Biochemist: The target is a cyanobacterial plasmid stabilization system protein, possibly one domain of it. Its sequence: MAFRVEISPSALTDAEEAFLYMQKDSSLNAEEWYNGLVNAILSLENLPNRCPLASESEEIGREIRQLIYKRYRILFSVSEEIVQVLRIRHTARDWLSSDEL

The starting binder is a nanobody: EVQLVESGGGLVQPGGSLRLSCAASGRIFRFFATAWYRQAPGKGRELVAGISRNGNTDYADSVKGRFTISRDNAKNTLYLQMNSLRPEDTAVYYCVADQGGRITPDDDDDDGADYWGQGTLVTVSS

Backbone model:
Amino acid sequence: MAFRVEISPSALTDAEEAFLYMQKDSSLNAEEWYNGLVNAILSLENLPNRCPLASESEEIGREIRQLIYKRYRILFSVSEEIVQVLRIRHTARDWLSSDEL
Amino acid sequence: EVQLVESGGGLVQPGGSLRLSCAASGRIFRFFATAWYRQAPGKGRELVAGISRNGNTDYADSVKGRFTISRDNAKNTLYLQMNSLRPEDTAVYYCVADQGGRITPDDDDDDGADYWGQGTLVTVSS
Repeated sequence: MAFRVEISPSALTDAEEAFLYMQKDSSLNAEEWYNGLVNAILSLENLPNRCPLASESEEIGREIRQLIYKRYRILFSVSEEIVQVLRIRHTARDWLSSDEL
Repeated sequence: EVQLVESGGGLVQPGGSLRLSCAASGRIFRFFATAWYRQAPGKGRELVAGISRNGNTDYADSVKGRFTISRDNAKNTLYLQMNSLRPEDTAVYYCVADQGGRITPDDDDDDGADYWGQGTLVTVSS
């Protein structure tokens, strides 16, 4: 079953900020990272429920799943046939609160 | 929010050319379909040209062969090259972005586009 993958404005901003941060050190590395990020996100079209629940899920009261890509957490929810990418957050940062969703 | 800002409109004589630009606030083209709509005075909005996330283009019949939609991923910019302009091309042109794939000429339904720019006026007059 194929899901439609949508990215929230917040997640789009998260990705842009990470890209620009990496671009300061190397434009090539930033581009390679971004292309891989896009591929990782689009992979959620298939079997998105294979990804484990994020630790935040119980505290927030929502089923939020994560996919790890190169030290970033792709945080998403699944409903019906839609994957909604909510945030893209560096693994070293604190867990999300409900305010950040 | 995704912000879209159009530029490049103006007054041009019939048979002339203009190039419209739409600057986006982020790297949207891998995640959004994008398009140009127009609205002539006293008329509804209509699709002019669209480009899918995968790069597939589509055009209204009235502009085929005269207009070309394109995008520059590095600059986060959508373009519309308008050649052989006619007085009936006079309209406000809007840049739009949508994740749902609802940009289609056959429907003429623009309710589903997620984000709209403010528009740029194109006047074709002798």

Where is the site?

Structural biologist: It spans a strand, target Arg4 to Ile7, and a helical surface where hydrophobic Leu12, Phe19, Tyr34, Val38 and Ile41 mix with acidic Glu16 and Glu45. All structures and binding effects here come from computation, not measurement. Numbering is sequential along each chain, with no antibody scheme.

Biochemist: Call the best design so far the parent. Would F31A with F32I and Q99N beat our starting parent?

Structural biologist: Probably not; predicted binding falls far short. In the binder's CDR1 loop, Phe31 nestles against target Ile7, Leu12, Val38 and Ile41, and Phe32 against target Leu12. CDR3's Gln99 hydrogen-bonds to the target's Ile7 backbone. The design has no reliable pose. Smaller side chains may leave gaps, but no single replacement can be blamed.

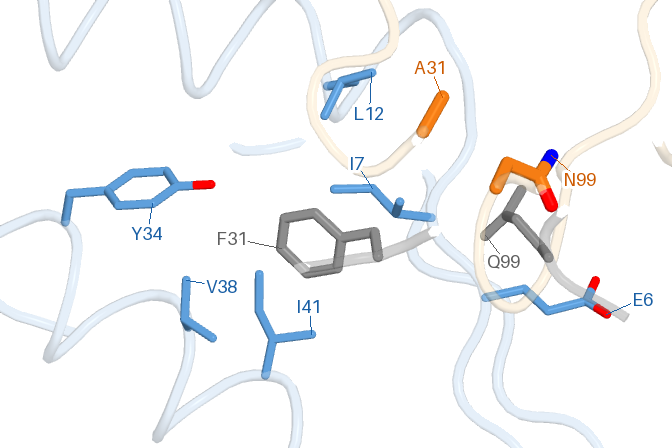
F31A and Q99N laid onto the parent's pose near target Ile7 and Val38, with old side chains gray, new ones orange and target residues blue. Dashes in these pictures mark polar contacts in a single prediction; a bond that most other predictions lack is treated as absent in the text.

Biochemist: I can only afford designs that improve binding. Does R30N with F31L and D108V qualify?

Structural biologist: It doesn't; predicted binding goes down. Binder Arg30 rests on target Val38 beside Phe31, while CDR3's Asp108 has no lasting contact. The design cannot be placed with confidence, and the three effects are inseparable.

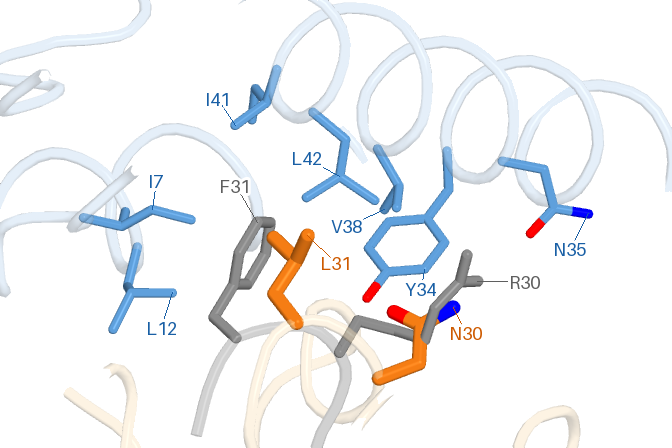
F31L and R30N near target Leu12, Asn35 and Val38.

Biochemist: Does R53E leave binding better or worse?

Structural biologist: Far worse, as modelled. CDR2's Arg53 only grazes target Val5, so its contacts don't explain why the pose becomes uncertain. Reversing the charge may be unfavorable near the target's acidic residues.

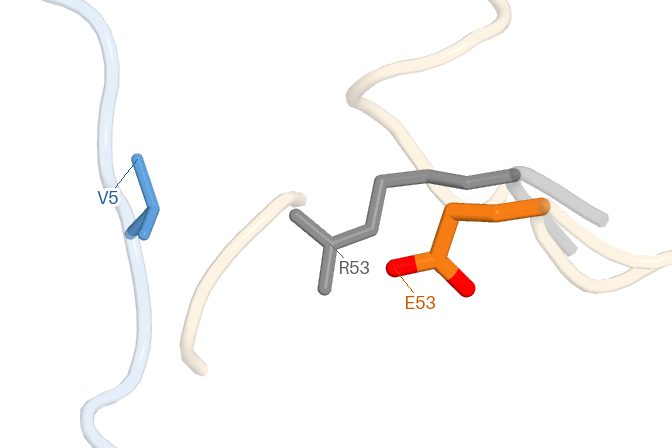
R53E beside target Val5.

Biochemist: If R30V were built, would it beat the parent?

Structural biologist: Probably not; they are predicted to be even, so the parent stays. Valine keeps arginine's contact with target Val38, suggesting a small hydrophobic group suffices there. Binder Arg53 gains a hydrogen bond to the target's Val5 backbone, while binder Arg27 loses its packing against target Glu16.

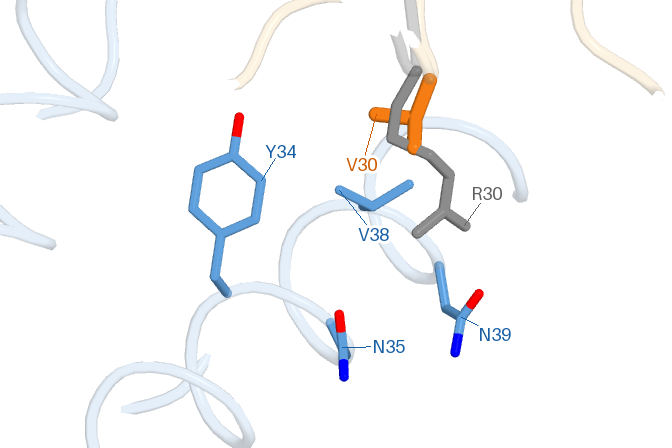
R30V near target Tyr34, Asn35 and Val38.

Biochemist: Does R30L earn a place in my budget?

Structural biologist: No, expected binding drops. Arginine's contact with target Val38 gives way to an unsettled pose. Since valine is tolerated, lost charge alone seems an unlikely cause; leucine's shape may fit less well.

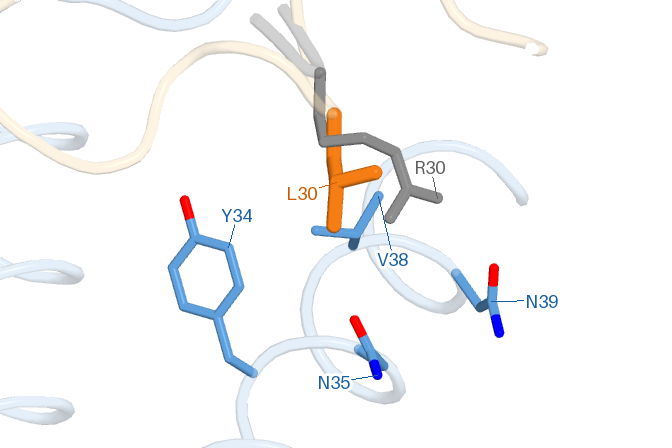
R30L near target Asn35, Val38 and Asn39.

Biochemist: Tell me which way R27T moves binding.

Structural biologist: Sharply down, by prediction. CDR1's Arg27 lies against target Glu16, Phe19 and Tyr34 and forms a salt bridge with that glutamate. Threonine yields no dependable pose, plausibly because it lacks both the reach and the charge.

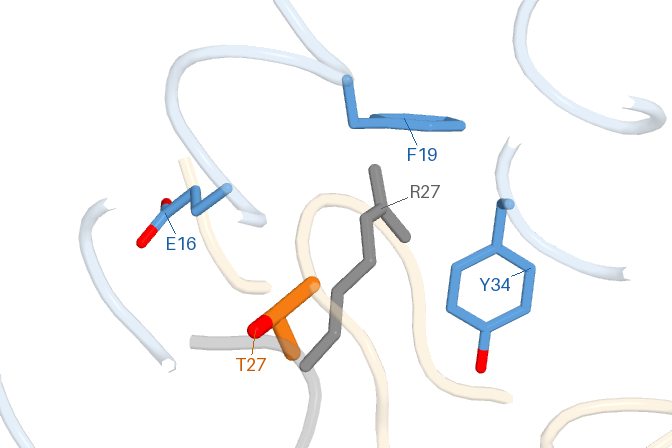
R27T near target Glu16, Phe19 and Tyr34.

Biochemist: Would F31H with Y115R outdo the parent?

Structural biologist: Probably not; it is expected to trail badly, and its placement is unclear. Histidine brings polar atoms to the hydrophobic patch under binder Phe31, which could be costly. Binder Tyr115 merely brushes target Pro9, though its replacement may matter too.

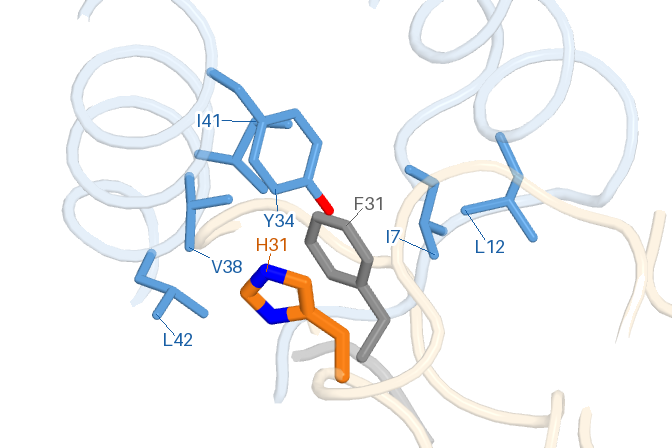
F31H laid onto the parent's pose near target Ile7, Leu12, Val38 and Ile41.

Biochemist: Does R30N with F31I and S52D qualify as an improvement?

Structural biologist: It doesn't; computed binding falls steeply, with no convincing pose. Both binder residues touching target Val38 change, and CDR2's Ser52, which has no stable contact, becomes acidic. Altered packing or added charge could be responsible.

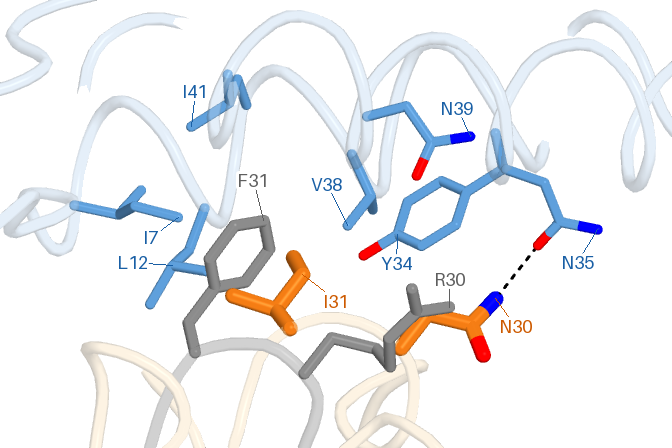
F31I and R30N near target Ile7, Asn35 and Val38.

Biochemist: Is binding better or worse with N54R and Q99R?

Structural biologist: Better, by prediction, and this becomes the parent. Binder Asn54 has no steady partner, whereas Arg54 forms a salt bridge with target Glu45. Binder Arg99 still touches target Glu6 but gives up glutamine's contacts with Ile7. Elsewhere, binder Phe32 reaches target Ile7, and binder Arg53 engages target Leu42 and the Val5 backbone. Both new arginines meet glutamates, so charge pairing probably helps, though neither earns separate credit.

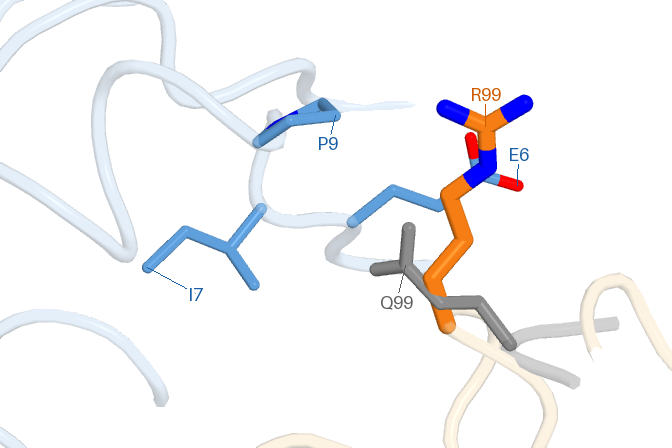
Q99R near target Glu6, Ile7 and Pro9.

Biochemist: Would R30L with F31V beat this new parent?

Structural biologist: Probably not; modelled binding is much weaker, and no clear pose emerges. Binder Arg30 now hydrogen-bonds to target Asn35, which a leucine side chain cannot do. Valine may also be too short to cover the target patch around Ile7 and Ile41 as phenylalanine does.

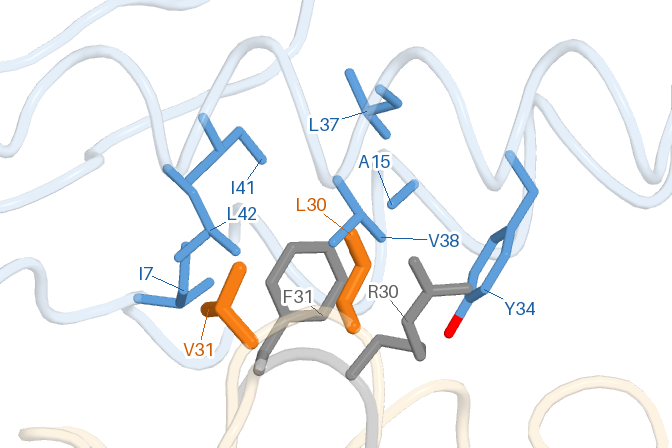
R30L and F31V near target Ile7, Tyr34, Val38 and Ile41.

Biochemist: Is R54I with R99Y worth paying for?

Structural biologist: No, predicted binding plunges. The design removes the arginines facing target Glu45 and Glu6 and has no trustworthy pose. That fits a role for charge pairing, without showing which position matters more.

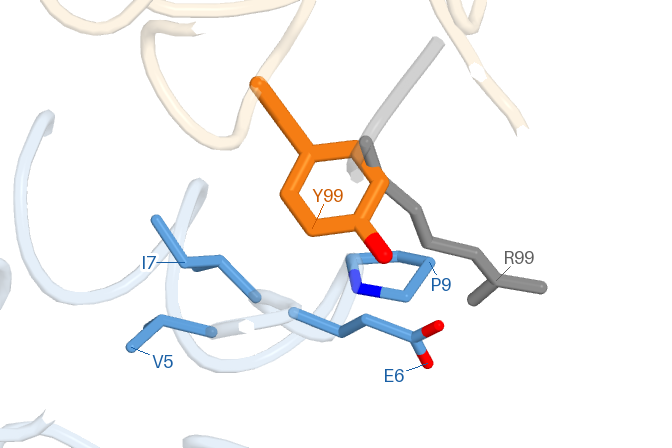
R99Y near target Val5, Glu6 and Ile7.

Biochemist: Better or worse with R27K and R30I?

Structural biologist: Much worse, as computed, with the pose unresolved. In this parent, binder Arg27 lies against target Phe19 and Tyr34 and pairs with target Glu31. Lysine keeps the charge but lacks the flat guanidinium group that suits aromatic rings. Isoleucine's side chain cannot hydrogen-bond to target Asn35, so either replacement may contribute.

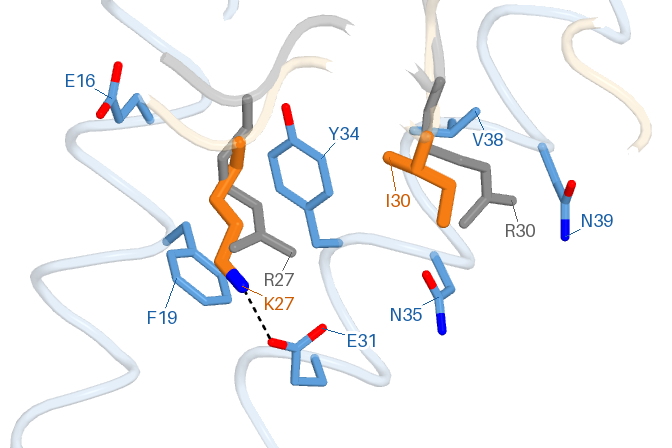
R27K and R30I near target Phe19, Glu31, Tyr34 and Asn35.

Biochemist: Suppose R27K, R99K and G100Q were built together. Would they beat the parent?

Structural biologist: Probably not; the prediction puts them far behind, without a firm pose. Both lysines preserve charge, yet may not reproduce arginine's packing against target Phe19 and Glu6. Binder Gly100 skims target Arg4 and Glu6, and a side chain there could crowd the strand or restrict CDR3.

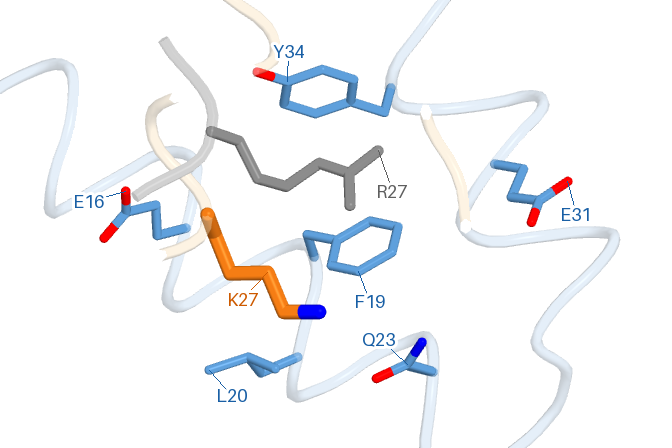
R27K near target Glu16, Phe19, Glu31 and Tyr34.

Biochemist: Does R30S with G100L make the cut?

Structural biologist: It doesn't; expected binding drops heavily. Serine may not reach target Asn35 and Val38 as arginine does, and leucine adds bulk beside the target strand. With no credible pose, both explanations are tentative.

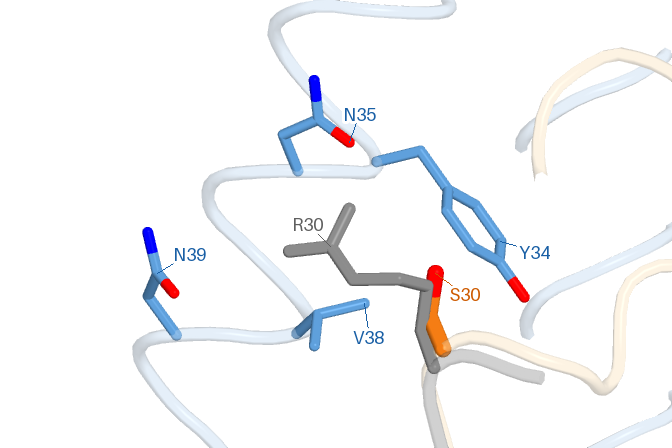
R30S near target Tyr34, Asn35 and Val38.

Biochemist: Does D108T alone help or hurt?

Structural biologist: It hurts predicted binding. Neither aspartate nor threonine at this CDR3 position holds a target contact. Binder Arg102 newly touches target Arg4, bringing like charges together, but the contacts don't clearly explain the loss.

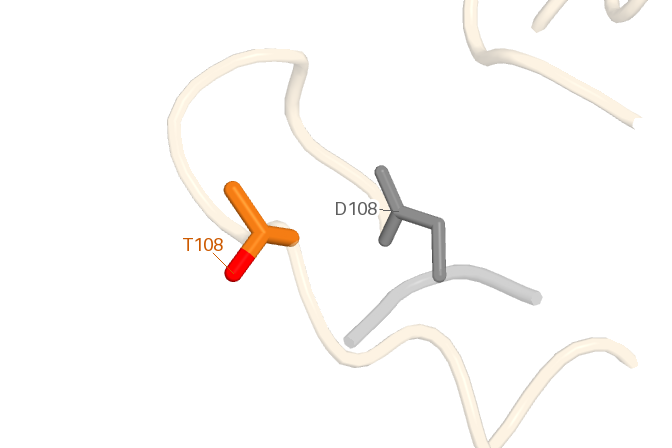
D108T with the parent laid onto the new pose and no target residue close enough to draw.

Biochemist: Would F31L with F32L and D110P outperform the parent?

Structural biologist: Most likely, yes; predicted binding improves, making this the parent. Binder Leu31 keeps target Leu12, Tyr34 and Val38 but loses Ile7 and Ile41. Binder Leu32 keeps target Leu12 and loses Ile7, while binder position 110 has no steady contact either way. Binder Arg99 gains hydrogen bonds to the target's Ile7 backbone, and Arg54 to its Leu42 backbone. The leucines may let the loops settle differently, or proline may stiffen CDR3. F31L also appears in a weaker design, so it cannot be credited alone.

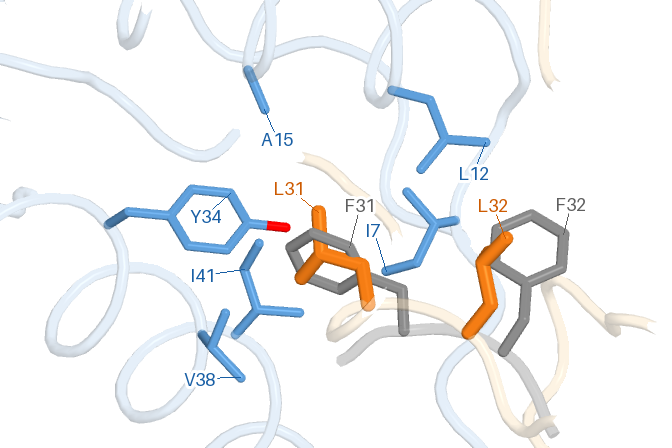
F31L and F32L near target Ile7, Leu12, Tyr34 and Val38.

Biochemist: Does R30Q with D108T merit the expense?

Structural biologist: No, modelled binding is about flat, so the parent stays. Glutamine preserves arginine's contact with target Tyr34 and hydrogen bond to Asn35, and adds Val38, suggesting it can do a similar job. Binder position 108 still has no regular partner.

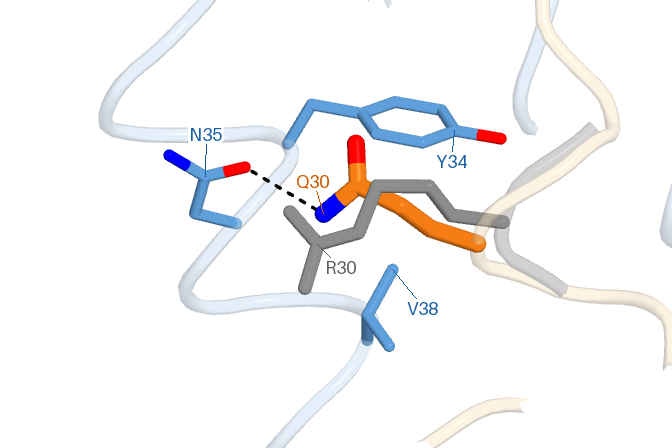
R30Q near target Tyr34, Asn35 and Val38.

Biochemist: Where do R30L and G100L leave binding?

Structural biologist: Far worse, by prediction, and the pose is uncertain. Binder Leu30 cannot supply the side-chain hydrogen bond to target Asn35, and binder Leu100 may crowd target Arg4 to Glu6, which glycine only skims. R30L is unfavorable alone in the starting design, but G100L is never isolated.

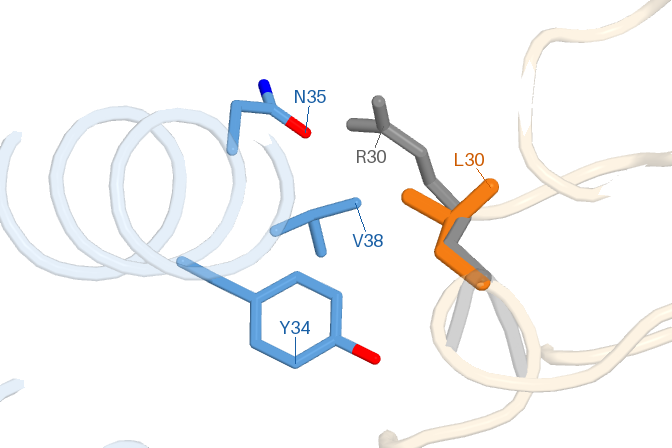
R30L near target Tyr34, Asn35 and Val38.

Biochemist: If G26H were built, would it beat the parent?

Structural biologist: Most likely, yes; computed binding rises, and it is carried forward. CDR1's Gly26 hardly reaches target Glu16, whereas histidine rests against it. Binder Arg27 switches its salt bridge from target Glu31 to Glu16, and binder Leu31 trades target Leu12 for Ile41. Binder Arg99 adds target Ser8, while binder Arg54 loses its bond to target Leu42. Fuller engagement of Glu16 plausibly explains the gain.

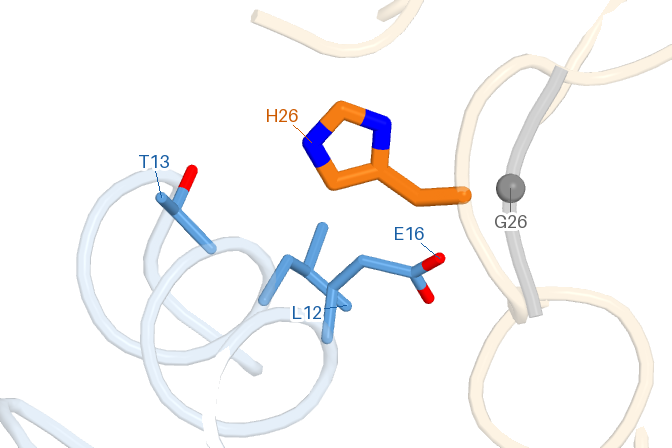
G26H near target Leu12, Thr13 and Glu16.

Biochemist: Which design is best overall?

Structural biologist: That one, carrying G26H, F31L, F32L, N54R, Q99R and D110P. It is predicted to bind far better than the start, with a confidently modelled interface. Its sequence: EVQLVESGGGLVQPGGSLRLSCAASHRIFRLLATAWYRQAPGKGRELVAGISRRGNTDYADSVKGRFTISRDNAKNTLYLQMNSLRPEDTAVYYCVADRGGRITPDDDDPDGADYWGQGTLVTVSS

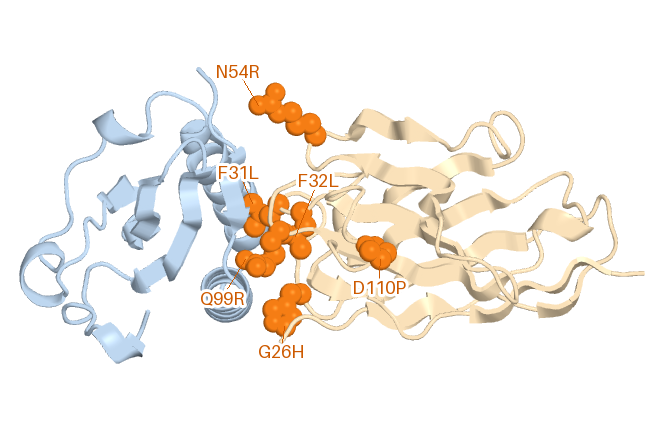
The whole final complex, target pale blue and binder pale orange, with side chains that differ from the start as orange spheres.

Biochemist: So what does this target want from a binder?

Structural biologist: The predictions favor a hydrophobic center with arginines around it. Binder Leu31 and Leu32 cover target Ile7, Leu12, Val38 and Ile41. Binder His26 and Arg27 meet target Glu16, with that arginine also against target Phe19 and Tyr34. Binder Arg54 and Arg99 pair with target Glu45 and Glu6, while binder Arg53 and Arg99 hydrogen-bond to the target strand's backbone. Binder position 30 accepts arginine, valine or glutamine in the settings tried.

They disfavor threonine at binder position 27, leucine at 30, glutamate at 53 and D108T alone. Designs with small, polar or beta-branched residues at 31, lysine at 27 or bulk at 100 also fare poorly, although those replacements always come with others, so the case for avoiding each is less certain.